# Mutating a nanobody against a MafI family immunity protein

The target was a MafI family immunity protein from Pseudomonadota, possibly a single domain of it.

Target sequence: MENEIQRTIISLIQRFRGRLADELLDDYQSTAEHGEWGVAFENLCEQLFEFDVFPSEQEFQNICELGESMKIDPQKWCFLAPPKS

Starting nanobody, numbered sequentially like the target: QVQLVESGGGLVQAGDSLTLSCAASGRTSSTRAFGWFRQHPGKEREFVASIRLSVDSEYYADSVKGRFTISRDDVKNMVYLQMNSLKPEDTAVYYCAAFLITPSTTGSRLKSYWGQGTQVTVSS

Computed backbone of the complex, before any changes:
């Protein structure tokens, strides 16, 4: 049975190829594929914050929607808002 | 290692304005973002607003957009929440939070520090 959250997390992870190390993204993709969606999501958000990678407005909206759908406390991603262009 | 103290709460009437302050002390130079959260009686804490310090990007919960404004003063190590057009639904304990990244080999590298909260009560 296909899980929409899993597909969405993996799709989001792929958006950051070239902006975060492939080794990290491969680990998070594997984590999500093994059903640990919240862990993969939180790890991704932490790396974006640690390395000052700014998601696009659309990428940030996707992050918010995923966090809300998984009922993760907004403290894990609210700080990722991109600068206004 | 970061201490946060909120102030400025109180009892106000619907439609009033109120400014909350958050004084940050300790090792504040590593802080990358601040946020305001609130907790209604008997409920889990909910997000209100955040500011990312390197670029001053602000993010707000839908319920407060257009009414609340987060800001900061780096010289004074202060974070503010300007609350306008207050509603009884805004009644809560308001918490300031600081977010930073610390070394970790086994867990989350995200570290958050929280104040003790300040009560805001909005009467109808």
């Amino acid at each position: 049975m296909e899980n929409e959250i899993q597909r969405t997390i993996i799709s989001l992870i792929q958006r950051f190829r070239g902006r975060l190390a492939d080794e990290l993204l491969d680990d998070y993709q594997s984590t999500a594929e093994h059903g640990e969606w919240g862990v993969a999501f939180e790890n991704l958000c932490e790396q974006l914050f640690e390395f000052d990678v700014f998601p696009s407005e659309q990428e940030f909206q996707n992050i918010c929607e995923l966090g809300e759908s998984m009922k993760i406390d907004p403290q894990k991603w609210c700080f990722l808002a991109p600068p206004k262009s | 290692q970061v201490q946060l103290v909120e102030s400025g709460g109180g009892l106000v009437q619907a439609g009033d304005s109120l400014t909350l302050s958050c004084a940050a002390s300790g090792r504040t130079s590593s802080t990358r973002a601040f946020g305001w959260f609130r907790q209604h009686p008997g409920k889990e804490r909910e997000f209100v607003a955040s500011i990312r310090l390197s670029v001053d990007s602000e993010y707000y919960a839908d319920s407060v957009k257009g009414r609340f404004t987060i800001s900061r003063d780096d010289v004074k190590n202060m974070v503010y929440l300007q609350m306008n057009s207050l509603k009884p639904e805004d009644t809560a304990v308001y918490y300031c939070a600081a977010f930073l990244i610390t070394p970790s080999t086994t867990g989350s590298r995200l570290k958050s520090y929280w104040g003790q909260g300040t009560q805001v009560t909005v009467s109808s």

The structures and binding effects described here, however plausible, are computed predictions and were not measured.

## Trial 1: Position 57

The first mutation changed serine 57 to glycine in the binder's CDR2 loop. The serine had rested against the target's Ala81 and hydrogen-bonded to its backbone. The modelled interaction got stronger, and this design became the parent for further trials. Gly57 only grazed target Ala81, Pro82 and Pro83, so its contacts did not explain the gain. Glycine's flexibility may have let the loop settle more comfortably.

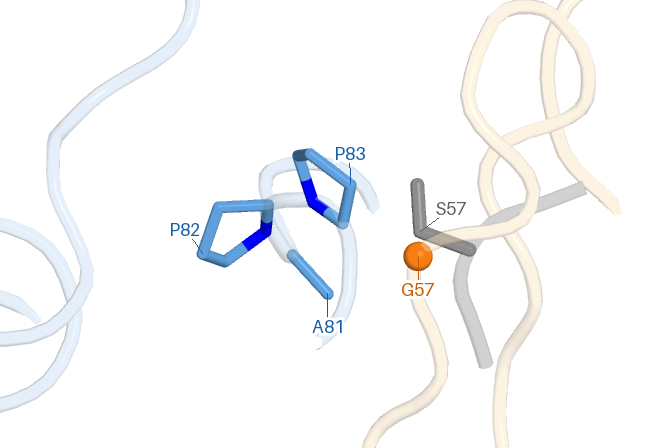
Serine 57 to glycine, with the old side chain gray, the new residue orange, and target Ala81, Pro82 and Pro83 blue. The close-ups each come from a single predicted structure, whose polar contacts are dashed; a bond that most other predictions lack is treated as absent in the text.

## Trial 2: Position 109

In CDR3, arginine 109 was changed to lysine. The arginine had packed against target Glu50 and formed a salt bridge with it. Predicted affinity was essentially unchanged, and the parent was kept. Lys109 lost the bridge and merely brushed target Glu46, suggesting that this ion pair contributed little.

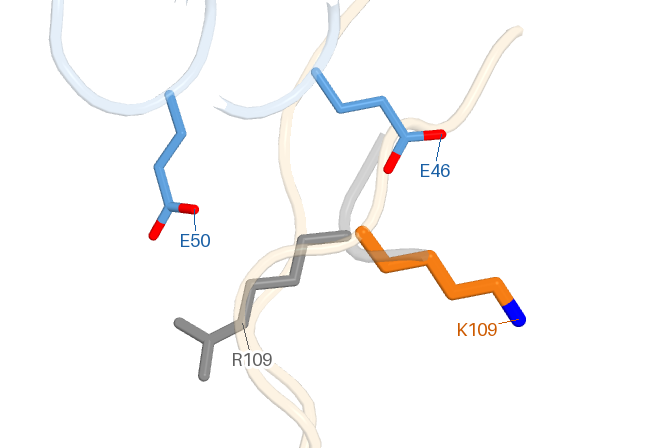
Arginine 109 to lysine, beside target Glu46 and Glu50.

## Trial 3: Positions 32, 54, 55 and 58

This trial combined arginine 32 to lysine in CDR1 with serine 54 to arginine, valine 55 to tyrosine and glutamate 58 to threonine in CDR2. Arg32 had bonded to the backbone of target Phe49 and Glu50, packed on Phe49 and paired with Asp52. Ser54 had grazed target Phe54, Val55 had lain against Phe54 and Pro83, and Glu58 had paired with Lys84.

The design was predicted to bind better and became the parent. Lys32 preserved the arginine's contacts, and Tyr55 those of the valine. Arg54 added a salt bridge to target Asp52 and packing on Phe54, while Thr58 gave up its predecessor's bridge. Fuller coverage of target Phe54 may have helped, but no single mutation could be credited.

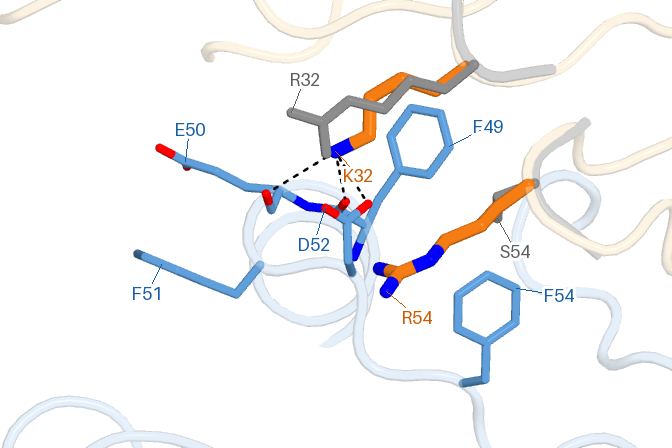
Arginine 32 to lysine and serine 54 to arginine, near target Phe49, Glu50, Asp52 and Phe54.

## Trial 4: Position 55

Tyrosine 55, which lay against target Phe54 and Pro83, was mutated to asparagine. Predicted affinity was lower, so the tyrosine stayed. Asn55 reached both residues and added a hydrogen bond to the backbone of target Ala81. A small polar amide was probably a poorer partner for these nonpolar rings, even with the extra bond.

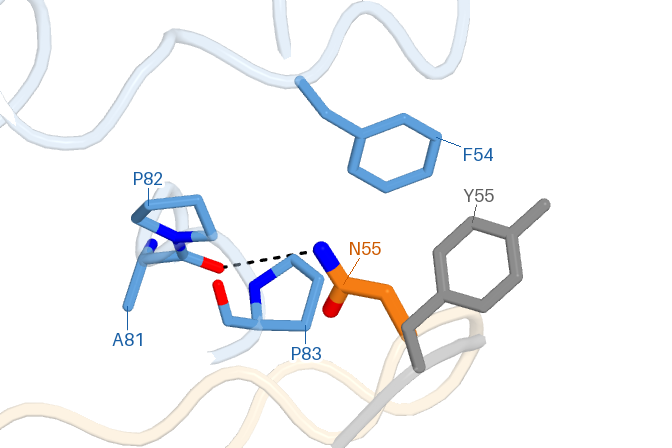
Tyrosine 55 to asparagine, beside target Phe54, Ala81 and Pro83.

## Trial 5: Positions 52 and 100

Arginine 52 to proline in CDR2 was paired with leucine 100 to tyrosine in CDR3. Arg52 had hydrogen-bonded to the backbone of target Leu48, Val53 and Leu80 and packed against Phe54, Phe79 and Leu80. Leu100 had only skimmed target Phe49.

The modelled interaction got much weaker, and the pair was dropped. Pro52 scarcely reached the target, Tyr100 made no lasting contact, and the binder's Ala33 and Phe99 lost their packing on target Phe49. Proline cannot donate hydrogen bonds, making it the likelier cause, although it was not tested alone.

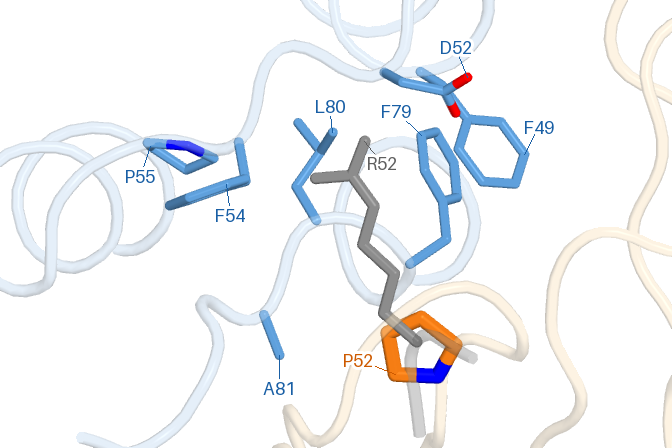
Arginine 52 to proline, near target Phe54, Phe79 and Leu80.

## Trial 6: Position 99

In CDR3, phenylalanine 99 was changed to histidine. Its ring had nestled among target Phe49, Gln75, Cys78 and Phe79. The mutation was predicted to destabilize the complex severely and was discarded. No reliable binding arrangement emerged, so new contacts could not be assigned. This largely hydrophobic patch probably needed a larger, less polar ring than histidine's.

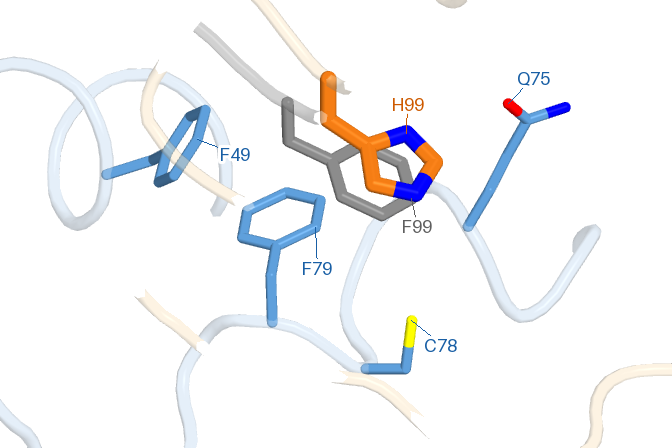
Phenylalanine 99 to histidine, with target Phe49, Gln75, Cys78 and Phe79.

## Trial 7: Position 55

Here the mutation was tyrosine 55 to aspartate, at the contact with target Phe54 and Pro83. The design was predicted to bind far worse, and the parent was retained. Asp55 still touched both residues, but the binder's Arg52 exchanged its backbone bonds to target Leu48 and Val53 for bonds to Phe79 and Ala81. Pressing a charge against nonpolar rings was probably costlier than placing neutral asparagine there.

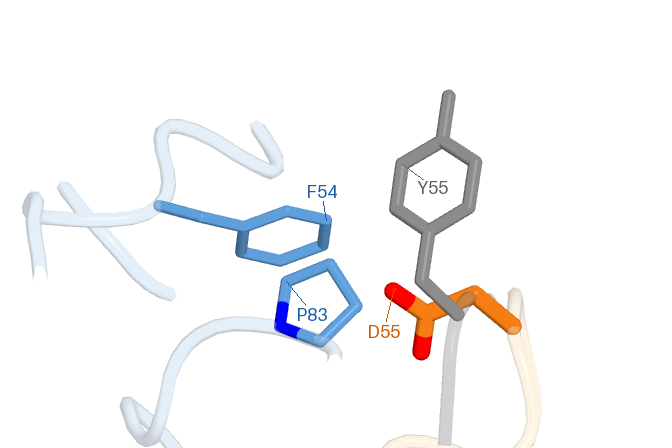
Tyrosine 55 to aspartate, against target Phe54 and Pro83.

## Trial 8: Positions 100 and 101

Leucine 100 to phenylalanine accompanied isoleucine 101 to alanine. Leu100 had brushed target Phe49, whereas Ile101 had packed against both Phe49 and Glu50. Predicted affinity was much lower, and neither mutation was kept. Phe100 remained peripheral, Ala101 retained only the Glu50 contact, and the binder's Phe99 came away from target Cys78. Lost hydrophobic cover over Phe49 was a plausible cause, though the added ring may also have distorted the loop.

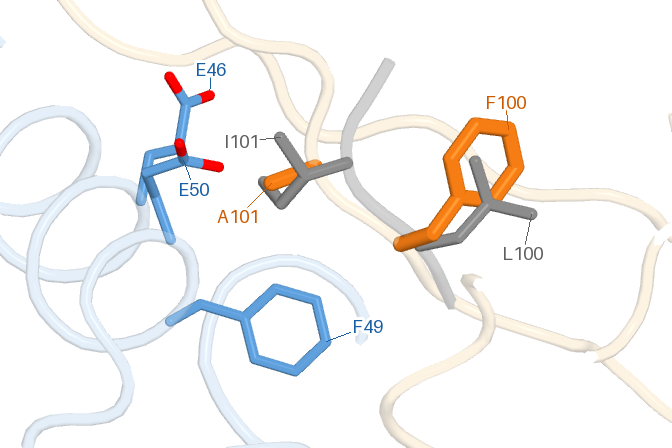
Isoleucine 101 to alanine and leucine 100 to phenylalanine, near target Glu46, Phe49 and Glu50.

## Trial 9: Positions 99 and 112

Two CDR3 mutations came together: phenylalanine 99 to isoleucine and serine 112 to arginine. Phe99 had filled the patch around target Phe49 and Phe79, and Ser112 had lightly touched Gln75. The pair was expected to hurt binding greatly and was set aside. The nanobody could not be placed on the target with confidence. Together with trial 6, this suggested that position 99 needed both ring shape and hydrophobicity, although Arg112 may have shared the blame.

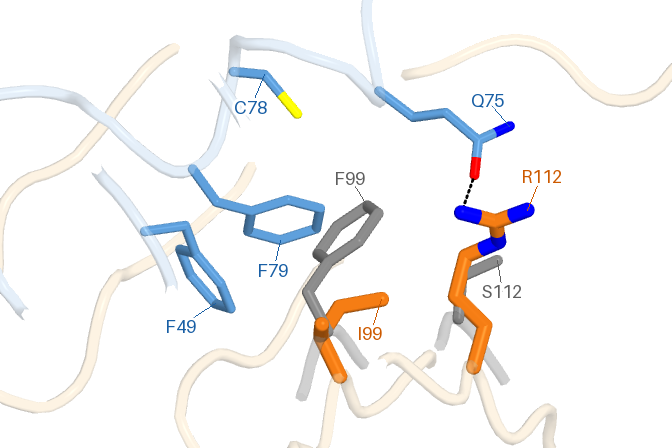
Phenylalanine 99 to isoleucine and serine 112 to arginine, with target Phe49, Gln75, Cys78 and Phe79.

## Trial 10: Positions 32, 52, 58 and 108

The mutations were lysine 32 to arginine, arginine 52 to methionine, threonine 58 to leucine and, in CDR3, serine 108 to tyrosine. Lys32 had engaged target Phe49, Glu50 and Asp52, and Arg52 the backbone of Leu48, Val53 and Leu80. Thr58 had grazed target Ala81 and Pro82, while Ser108 had hydrogen-bonded to Glu46.

The modelled interaction became far weaker, leaving the parent in place. Arg32 held only target Phe49, and Met52, Leu58 and Tyr108 made just glancing contacts. Methionine, like proline, could not replace arginine's hydrogen bonds, a likely contributor that this combination did not isolate.

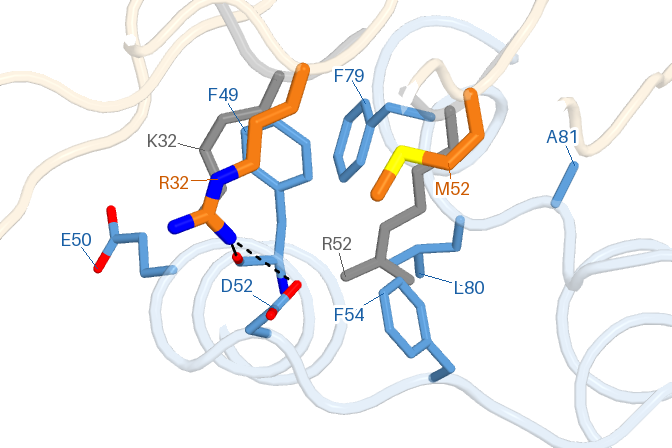
Arginine 52 to methionine and lysine 32 to arginine, near target Phe49, Asp52, Phe54 and Leu80.

## Trial 11: Position 108

Serine 108, the hydrogen-bond partner of target Glu46, was mutated to phenylalanine. This was predicted to destabilize the complex, so the serine remained. Phe108 leaned on target Glu50, and the binder's Arg109 gained a salt bridge to Glu46. Neither apparently compensated for losing a small hydroxyl group suited to this acidic surface.

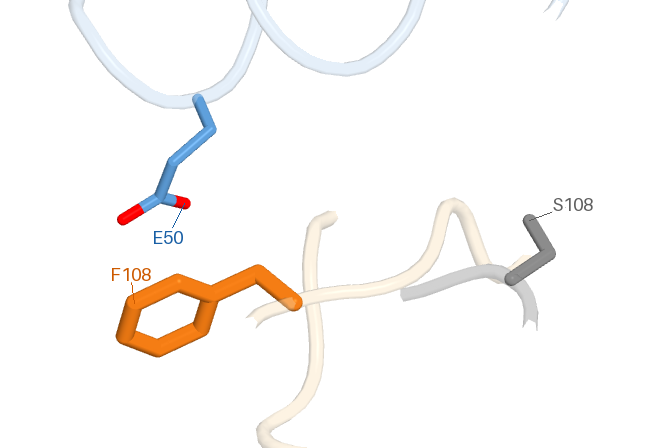
Serine 108 to phenylalanine beside target Glu50, with the old binder superimposed on the new pose.

## Trial 12: Position 32

Lysine 32 to arginine was next tested alone. The lysine had bonded to the backbone of target Phe49 and Glu50 and paired with Asp52. Predicted affinity stayed about level, and the parent kept its lysine. Arg32 preserved the backbone bonds, while the binder's Arg52 took over the bridge to target Asp52. Either basic residue seemed to serve, so the predicted gain in trial 3 probably arose in CDR2.

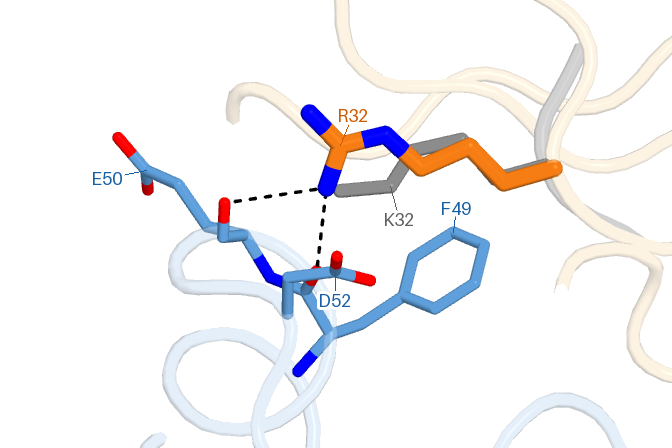
Lysine 32 to arginine, beside target Phe49, Glu50 and Asp52.

## Trial 13: Position 33

In CDR1, alanine 33 was changed to glycine, removing a methyl group that sat against target Phe49 and Phe79. The design was predicted to bind much worse and was not pursued. Gly33 hardly touched Phe49, and the neighbouring Lys32 lost its bonds to the target backbone. The methyl probably both filled a hydrophobic gap and steadied the loop.

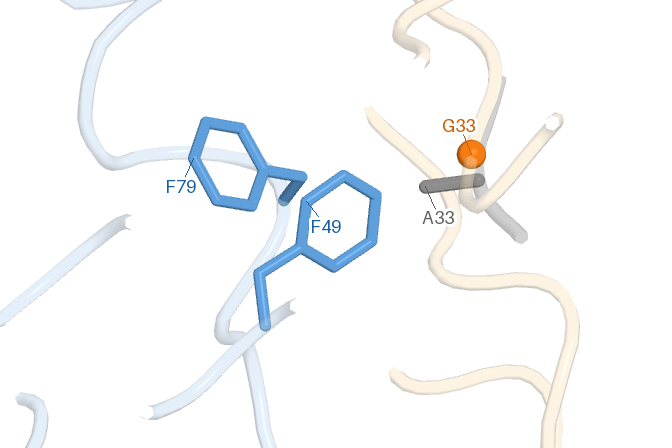
Alanine 33 to glycine, against target Phe49 and Phe79.

## Trial 14: Positions 54, 55, 57 and 106

This trial combined arginine 54 to serine, tyrosine 55 to glycine, glycine 57 to serine and, in CDR3, threonine 106 to serine. Arg54 had engaged target Asp52 and Phe54, and Tyr55 had covered Phe54 and Pro83. Gly57 had skimmed target Ala81 through Pro83, while Thr106 had no stable contact.

Predicted affinity fell sharply, and the set was rejected. Ser57 regained its backbone bond to target Ala81 and Ser106 stayed clear of the interface, but Ser54 and Gly55 hardly reached the target. Uncovering target Phe54 and Pro83 was a likely cost, as was reversing trial 1.

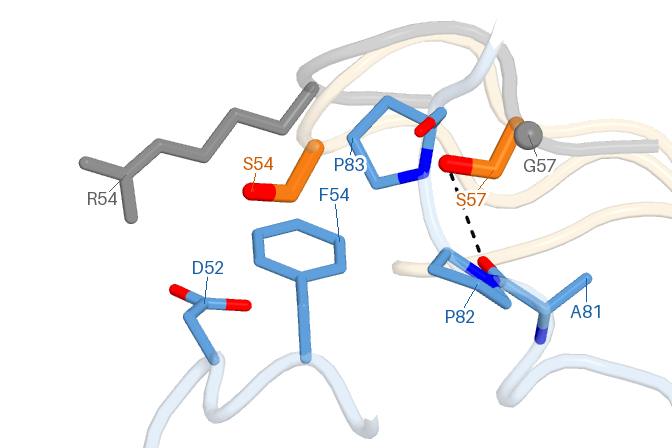
Glycine 57 to serine and arginine 54 to serine, near target Asp52, Phe54, Ala81 and Pro83.

## Trial 15: Positions 59 and 112

Tyrosine 59 to isoleucine in CDR2 was combined with serine 112 to aspartate. Tyr59 had spanned target Phe60, Cys64, Trp77 and Cys78, while Ser112 had grazed Gln75. These mutations were expected to hurt binding substantially and were not adopted. Ile59 kept Phe60 and Cys78 and picked up Ala81, but lost Cys64 and Trp77. Asp112 remained marginal. The shorter reach of isoleucine was the more evident explanation, though the new charge could also have mattered.

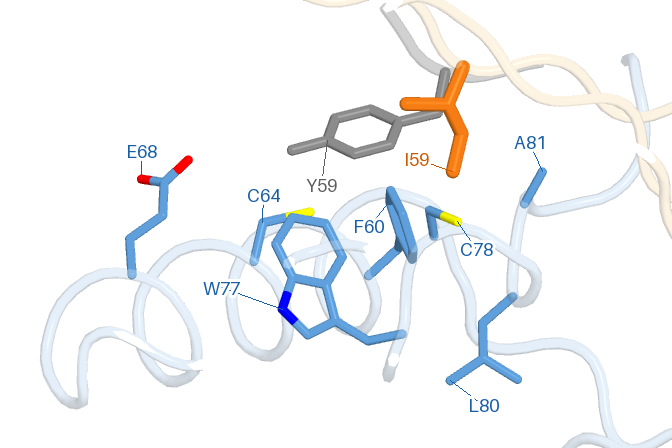
Tyrosine 59 to isoleucine, among target Phe60, Cys64, Trp77 and Cys78.

## Trial 16: Positions 100 and 112

Leucine 100 to glycine was paired with serine 112 to threonine. The old residues had only brushed target Phe49 and Gln75, respectively. The pair was predicted to stabilize the complex, and both mutations were carried forward. The new residues made the same faint contacts, and the binder's Arg52 lost its bond to target Leu80, so contacts did not account for the gain. A better CDR3 conformation was one possibility.

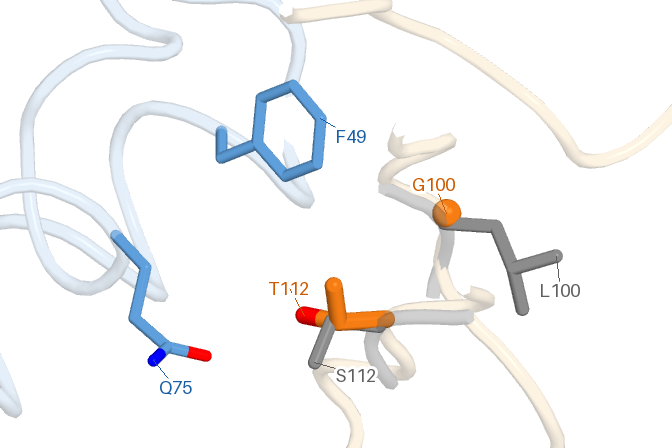
Leucine 100 to glycine and serine 112 to threonine, near target Phe49 and Gln75.

## What the predictions favor

The best design came from trial 16 and was predicted to bind far better than the starting nanobody, with a confidently modelled interface. It carried Lys32, Arg54, Tyr55, Gly57, Thr58, Gly100 and Thr112.

Final sequence: QVQLVESGGGLVQAGDSLTLSCAASGRTSSTKAFGWFRQHPGKEREFVASIRLRYDGTYYADSVKGRFTISRDDVKNMVYLQMNSLKPEDTAVYYCAAFGITPSTTGSRLKTYWGQGTQVTVSS

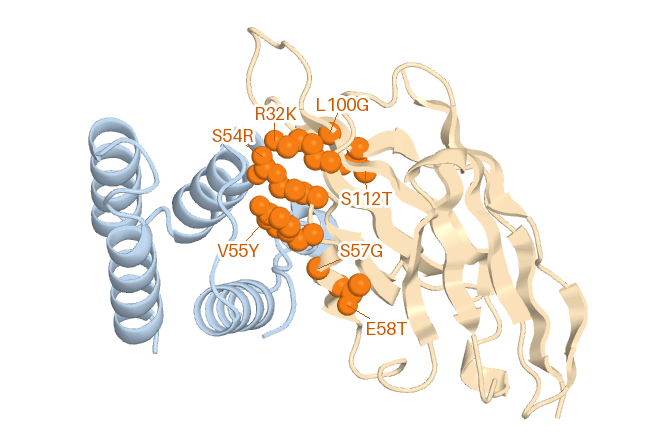
The final complex, with the target pale blue, the binder pale orange and side chains that differ from the start as orange spheres.

The predictions favored hydrophobic cover over the target's aromatic residues. The binder's Phe99 and Ala33 met target Phe49 and Phe79, supported by Ile101 and Leu110. Tyr59 reached the patch around target Trp77, and Arg54 and Tyr55 covered target Phe54.

Around this core, the models favored arginine at binder position 52 for bonding to the target backbone, lysine or arginine at 32, and serine at 108 facing target Glu46. Glycine suited position 57 and, alongside Thr112, position 100.

The changes to avoid, by these predictions, were small polar or acidic residues at 55, histidine at 99, glycine at 33 and a bulky ring at 108. Replacing Arg52 or shortening Tyr59 or Ile101 also looked unfavorable, although these were tested only alongside other mutations.